# Designing a nanobody against ribosomal protein uS5

A lone phenylalanine is the only aromatic residue at this site on uS5, a small ribosomal subunit protein from Clostridioides difficile. Beside it, a strand and a helix mix valines with charged side chains.

Target sequence: MLRRKPIDAGQLDLQEKVVEVRRVTKVVKGGRNFRFAALVVVGDENGHVGIGAGKAMEVPDAIKKAVEDAKKNLIVVPIVGTTIPHEVRGHFGAGNILIMPAVEGTGVIAGGPARAVLELAGLKDVRAKSLGSNNPRNMVNATIEGLNSLKTVEDIAKLRGKKVEELLG

Starting nanobody: QVQLQESGGGLVQAGGSLRLSCAASERIESFLLMGWYRQAPGKEREFVATIFDLGRLLYADSVKGRFTISRDNAKNTVYLQMNSLKPEDTAVYYCAAFRILRGEGYLYWGQGTQVTVSS

In silico complex, binder last:
């Protein structure tokens, strides 16, 4: 999609959270052995969040690879005040998550994997409910997919033939 | 500089228990993981157990069901409860912590504590 151009992660103050690390027993072609697979979320708490995966012989290395992968997968999350502009569903594999705006003071009410994504995106007041698989991989991917489908204030203004300032007052 | 101090090692009979502690000089919430590795004489250092920042746990197959990793954030300490010890568990046990700061990975090691399991 045209608005999916890569985000320059080098200019962002990114934080990381480890969603999952699994042992793997697979020997890949070419003689490389991987013992661990990591899934991480990165975000700047200011509208940029991404997830990534990595495999390595050692856990720290797998995490480092996953972080570099996540930096390539950053999305822009439209934040209105402390929450999202509108309700949205995200879907990935068996993962299905409903993400809902919430009033100031509500906090982030979500299961652990989804909570990590929402917090690192910079959302302060939001609810999320898993409607499908509780598998951490499916939950974080579904959450990202849902957030990535949110319409910005600019998108809404364009659809209504108005300037952003007119919508915000 | 981050410092990790292990304690709790010693000599124990097979079937016995020990609890290892690792005290960190900084808040342990700043690490993406803390965990335990071990090195037996003549062998490569091997992974034992890890606790991750969001609370998930990972164990080596050889210790699963016998060892339990836990943490106490208020004390900046990670624990390894070792039950049903076997002579094969004899090793120097090292505490490790890992974090990323401004894109750079930092892996810290303690000095190690000896665990000897007699038959």

All structures here are computed, and the effect of each replacement is inferred from those predictions rather than measured. Numbering is sequential along each chain, not by an antibody scheme.

Initially, the binder's CDR2 lies along the target strand, with F52 against target V18, V21 and V59. Binder F47 and L58 meet the target's phenylalanine, F36, while F98, I100 and L107 of CDR3 face the helix. Each round modifies the template, meaning the best design so far.

## Round 1: D53F/F98D/I100H

The takeaway for D53F/F98D/I100H is that predicted binding deteriorates sharply. In the template, D53 hydrogen-bonds to the target's V18 backbone, F98 rests on target P60, I63 and K64, and I100 meets target E16 and V67. The variant has no reliable placement. Plausibly, phenylalanine cannot supply the hydrogen bond and aspartate suits the nonpolar helix face poorly. The template stays.

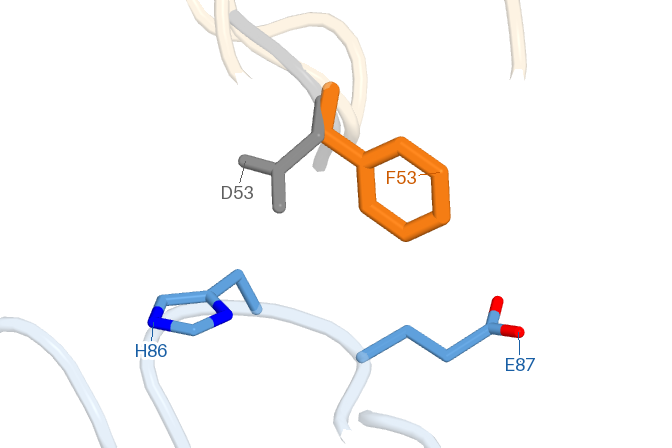
D53F near target H86 and E87, with the old binder laid onto the new pose, the old side chain gray, the new one orange and target residues blue. Throughout, dashed lines are the polar contacts of just the one model drawn; the discussion ignores those that don't recur across predictions.

## Round 2: L32I/L54N/R56Q

As a result of L32I/L54N/R56Q, predicted affinity decreases. In CDR1, I32 keeps target V18 and trades E16 for I63. Binder N54 gives up packing on target K17 to bond with the V18 and V19 backbone, and binder Q56 bonds to the target's V21 backbone. However, binder F52 and D53 both lose their hold on target V18, which may outweigh these gains. Nothing is kept.

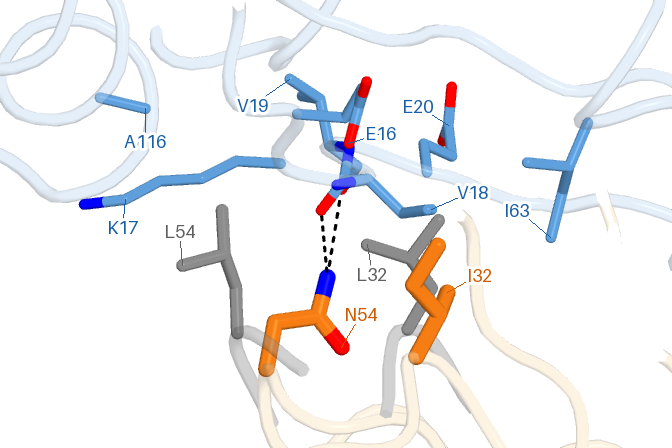
L54N and L32I with target E16 through E20, I63 and A116.

## Round 3: F52V/R56Y/F98V

With F52V/R56Y/F98V, affinity for the target is expected to fall steeply. Binder R56 only grazes the target, but F52 spans its V18, V21 and V59, and F98 covers its helix. Valines are probably too short to fill those spaces, though no trustworthy pose emerges to confirm it. The template is unchanged.

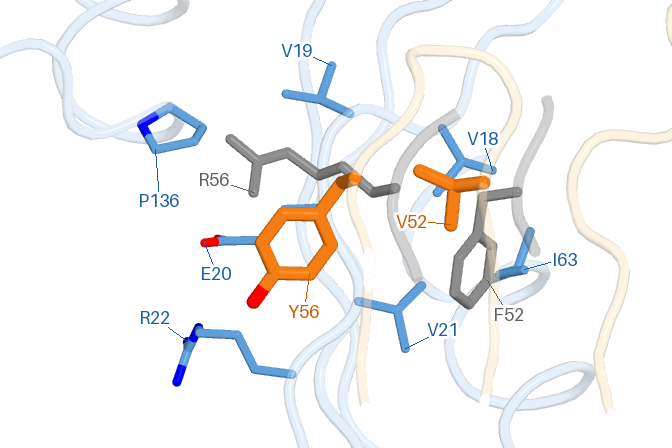
F52V and R56Y with target V18 through R22, I63 and P136.

## Round 4: L32Y/L58Y/G103I

Here's the takeaway for L32Y/L58Y/G103I: modelled binding deteriorates. Binder Y32 packs against target V18 and I63, and Y58 gains a bond to the target's V21 backbone. Where glycine hardly touched, binder I103 reaches target L14, Q15, V67 and K71. Yet the pose shifts, parting binder F52 and D53 from target V18, and binder L54 from target K17. The new contacts apparently do not repay this disturbance of CDR2, and the template stands.

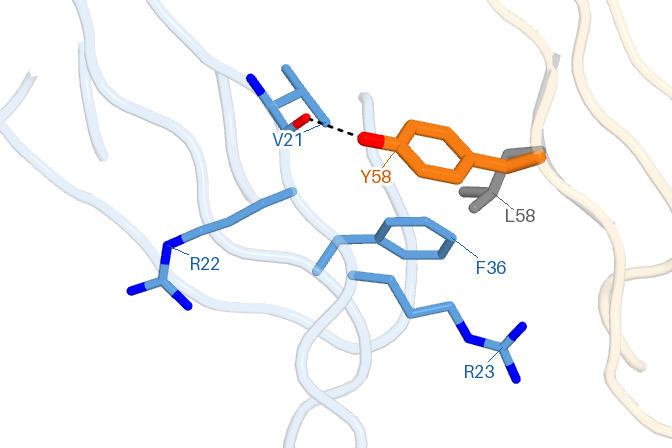
L58Y with target V21, R22, R23 and F36, the old binder laid onto the new pose.

## Round 5: R56V/F98W/G103W

As a result of R56V/F98W/G103W, computed affinity drops heavily. Of the original binder residues, only F98 makes substantial contact, at target P60, I63 and K64. Tryptophan may be too large there or in place of G103, but the complex is too uncertain to tell. All three are discarded.

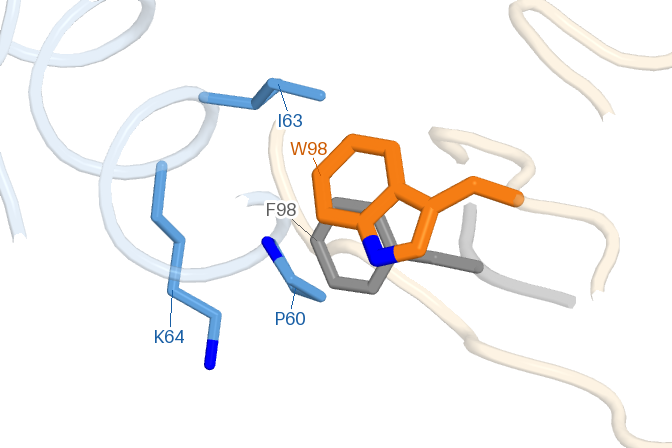
F98W with target P60, I63 and K64.

## Round 6: L32H/F98M/I100H

In the event of L32H/F98M/I100H, affinity is predicted to decrease greatly. Binder L32 and I100 normally cover target V18 and V67 respectively, and both touch target E16. Histidines make that surface more polar, while methionine lacks the flat ring of F98. Either could explain why the variant finds no convincing position. The template remains.

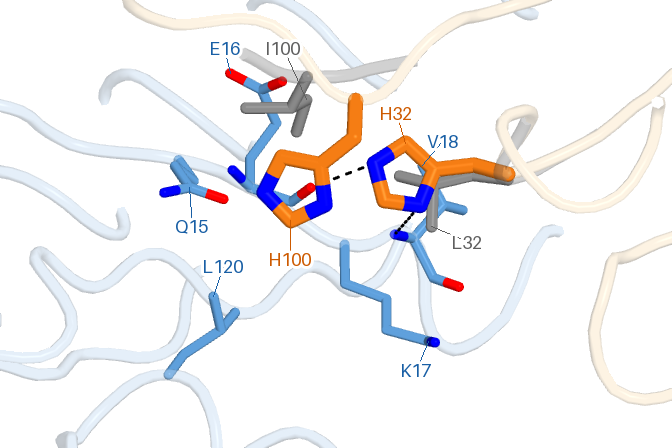
I100H and L32H with target Q15 through V18 and L120, the old binder laid onto the new pose.

## Round 7: L32K/F52Y/I100R

The takeaway for L32K/F52Y/I100R is much weaker predicted binding. No dependable pose forms, even with binder F98 intact. Positive charges might seem suited to target E16, but the residues they replace also cover target V18 and V67. Burying charge there, or the hydroxyl of binder Y52 among valines, is likely costly. Nothing carries forward.

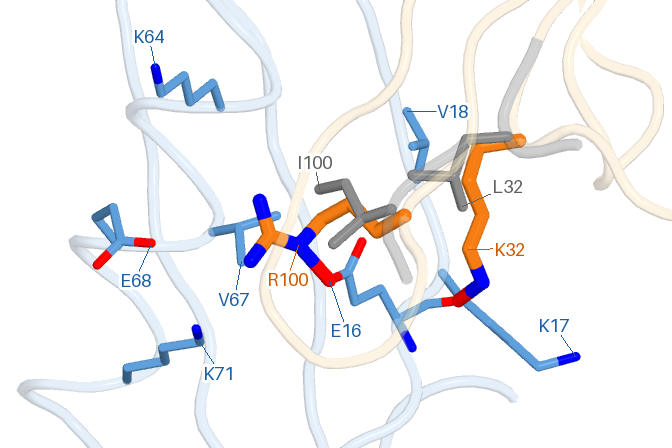
I100R and L32K with target E16, V18, V67, E68 and K71.

## Round 8: L32I/F52L/R56Q

As a result of L32I/F52L/R56Q, modelled affinity decreases. Binder L52 retains target V21 but loses V18 and V59, and binder I32 keeps only target V18. Binder Q56 gains a bond to the target's V21 backbone, while D53 loses its bond to target V18. Leucine seems unable to bridge strand and helix as phenylalanine does. The template stays.

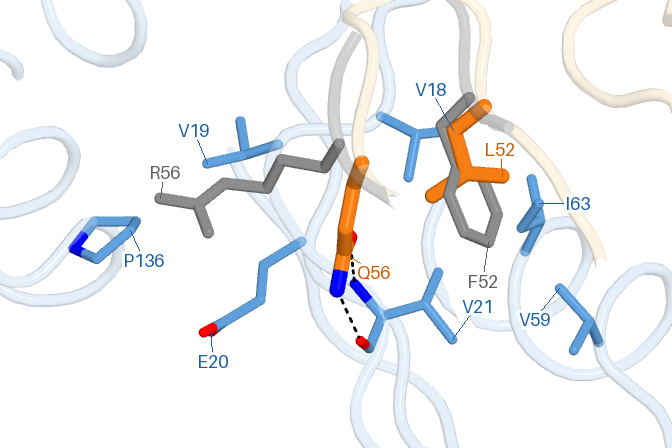
F52L and R56Q with target V18 through V21, V59 and I63.

## Round 9: L33Y/L54I/F98Y

Given L33Y/L54I/F98Y, affinity is expected to drop sharply. In the template, L33 touches target V59, L54 touches target K17, and F98 sits on the helix. The tyrosines may bring unwelcome bulk and polarity to the helix, although the variant's placement is too doubtful to assign blame. The replacements are dropped.

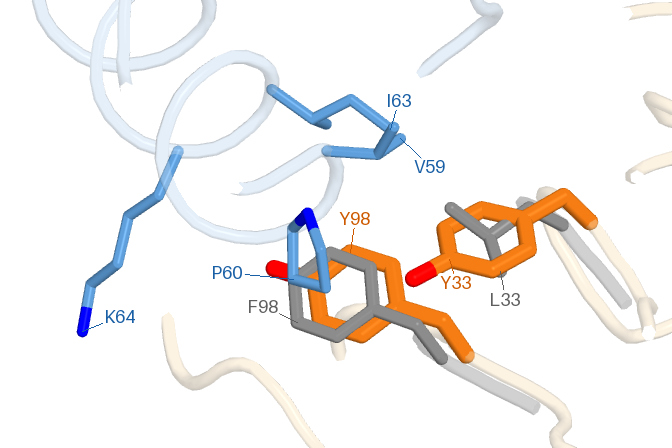
F98Y and L33Y with target V59, P60, I63 and K64.

## Round 10: L32I/D53F/F98V

Here's the takeaway for L32I/D53F/F98V: computed binding deteriorates severely. The binder gives up both the polar side chain facing the target's V18 backbone and the ring over target P60 and I63, and no credible pose results. Since L32I allowed a pose in rounds 2 and 8, the other replacements are the likelier causes. The starting design remains the template.

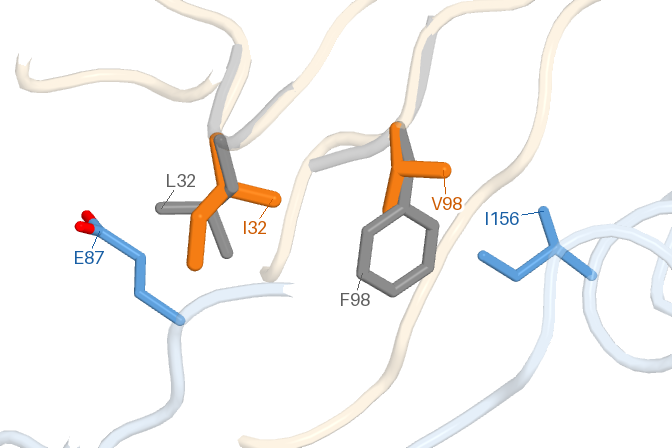
F98V and L32I with target E87 and I156, the old binder laid onto the new pose.

## Round 11: R56N/L101I/E104K

As a result of R56N/L101I/E104K, predicted affinity increases. Binder R56 only brushed target V19, E20 and P136, whereas N56 hydrogen-bonds to the V19 backbone. A short amide suits an exposed strand edge and may account for the gain. Binder positions 101 and 104 make no persistent target contact before or after, but indirect contributions remain possible. All three replacements enter the template.

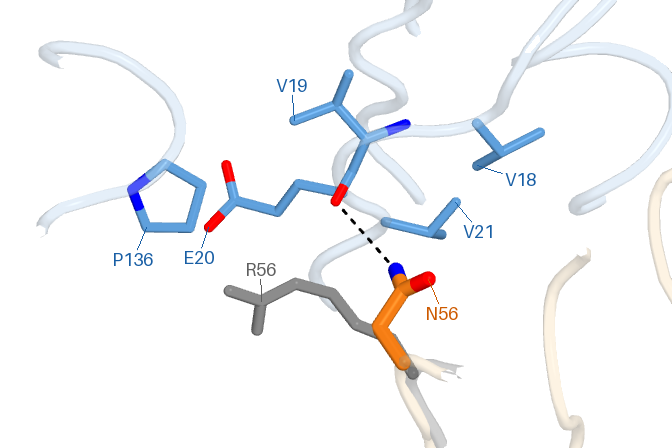
R56N with target V18 through V21 and P136.

## Round 12: F52L/D53N/N56Q

In the event of F52L/D53N/N56Q, affinity is expected to decrease. Binder N53 bonds to the target backbone at E16 as well as V18, and binder Q56 moves its bond from target V19 to V21. As in round 8, binder L52 loses target V18 and V59, making lost packing the leading suspect. The round 11 template stands.

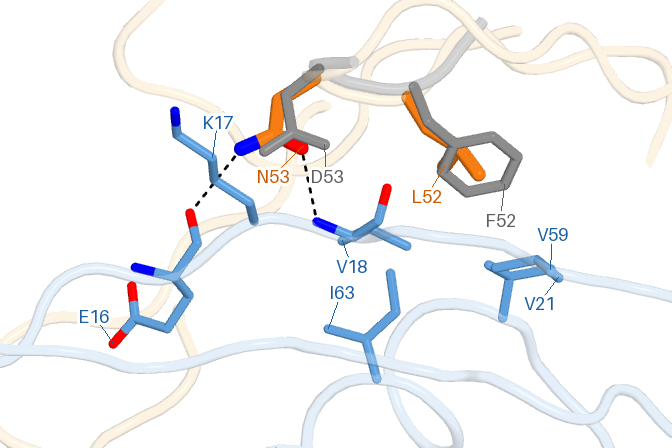
F52L and D53N with target E16, K17, V18, V21, V59 and I63.

## Round 13: N56Q/I101L/K104R

The takeaway for N56Q/I101L/K104R is that predicted binding improves slightly. Binder Q56 exchanges the backbone bond at target V19 for one at V21 and leans on E20. Target R23 gains a hydrogen bond from the binder's Y59 backbone and a salt bridge with binder D61. These additions may explain the small gain, since binder L101 and R104 make no lasting contact. This variant becomes the template.

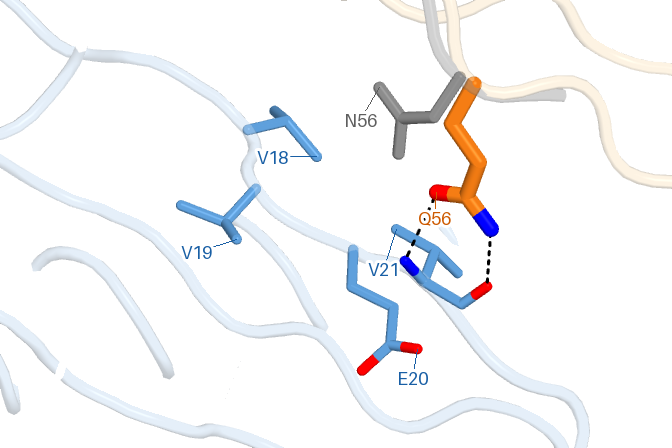
N56Q with target V18, V19, E20 and V21.

## Round 14: D53N/Q56N/L101I

As a result of D53N/Q56N/L101I, computed affinity increases. Binder N53 bonds to the target backbone at E16 and V18, where aspartate reached only V18, probably because an amide can donate hydrogen bonds as well as accept them. Binder N56 leaves target V21 for the V18 and V19 backbone, while binder I101 still has no steady partner.

Binder F52 adds target I63, and L54 adds target V19 and A116, although binder L32, F98 and I100 shed some packing. Only D53N and K104R separate this design from the round 11 template, which points toward N53 without isolating it. All three replacements are adopted.

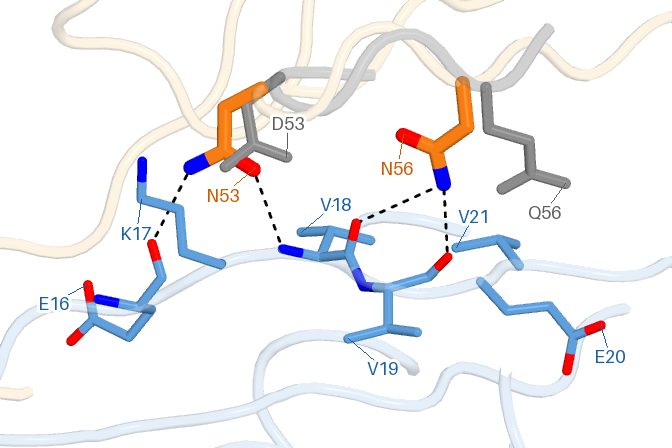
D53N and Q56N with target E16 through V21.

## Round 15: F52Y/L54D/N56I

With F52Y/L54D/N56I, affinity is predicted to fall drastically. The pose is unreliable, so only the old contacts offer clues. Binder Y52 would bring a hydroxyl among the target's valines, D54 would put charge beside target V19 and A116, and the I56 side chain cannot hydrogen-bond to the strand. The template is retained.

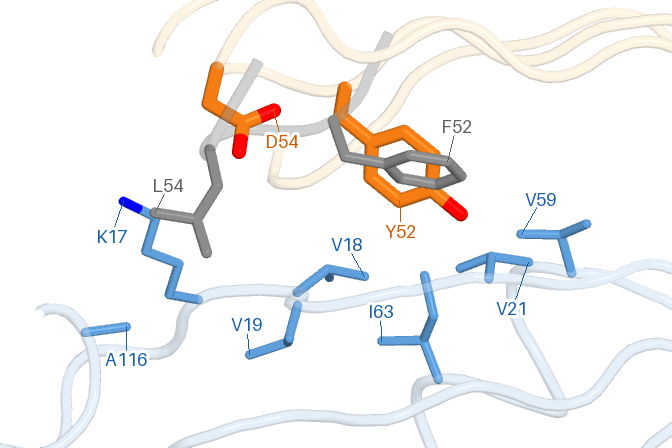
F52Y and L54D with target K17, V18, V19, V21, V59, I63 and A116.

## What this target wants from a binder

The best design comes from round 14 and carries D53N/R56N/L101I/E104R relative to the start. Its interface is confidently modelled, and its predicted binding is far better than that of the starting nanobody.

Final sequence: QVQLQESGGGLVQAGGSLRLSCAASERIESFLLMGWYRQAPGKEREFVATIFNLGNLLYADSVKGRFTISRDNAKNTVYLQMNSLKPEDTAVYYCAAFRIIRGRGYLYWGQGTQVTVSS

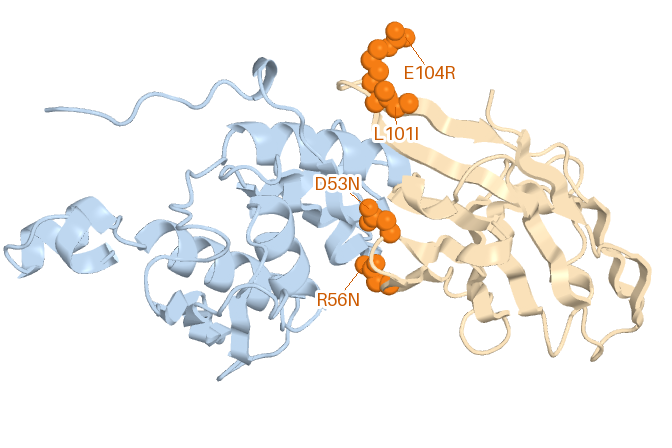
The whole final complex, with the target pale blue, the binder pale orange and side chains that differ from the start as orange spheres.

The predictions favor amides along the target's strand edge, with binder N53 and N56 bonding to the backbone of target E16, V18 and V19. Glutamine is also workable at binder position 56.

They also favor phenylalanines on the nonpolar patch: binder F52 across target V18, V21, V59 and I63, and binder F98 on target P60 and I63. Every variant replacing either fares worse, though always with other replacements present. Binder L32, L54, I100 and L107 supply the surrounding aliphatic packing, F47 and L58 cover target F36, and D61 pairs with target R23. Contacts explain no preference at binder positions 101 and 104.

The predictions argue against shrinking, enlarging or adding polarity to F52 or F98, placing charge at binder positions 32, 54 or 100, putting hydrophobic side chains at 53 or 56, and gaining peripheral contacts at the cost of CDR2's hold on target V18.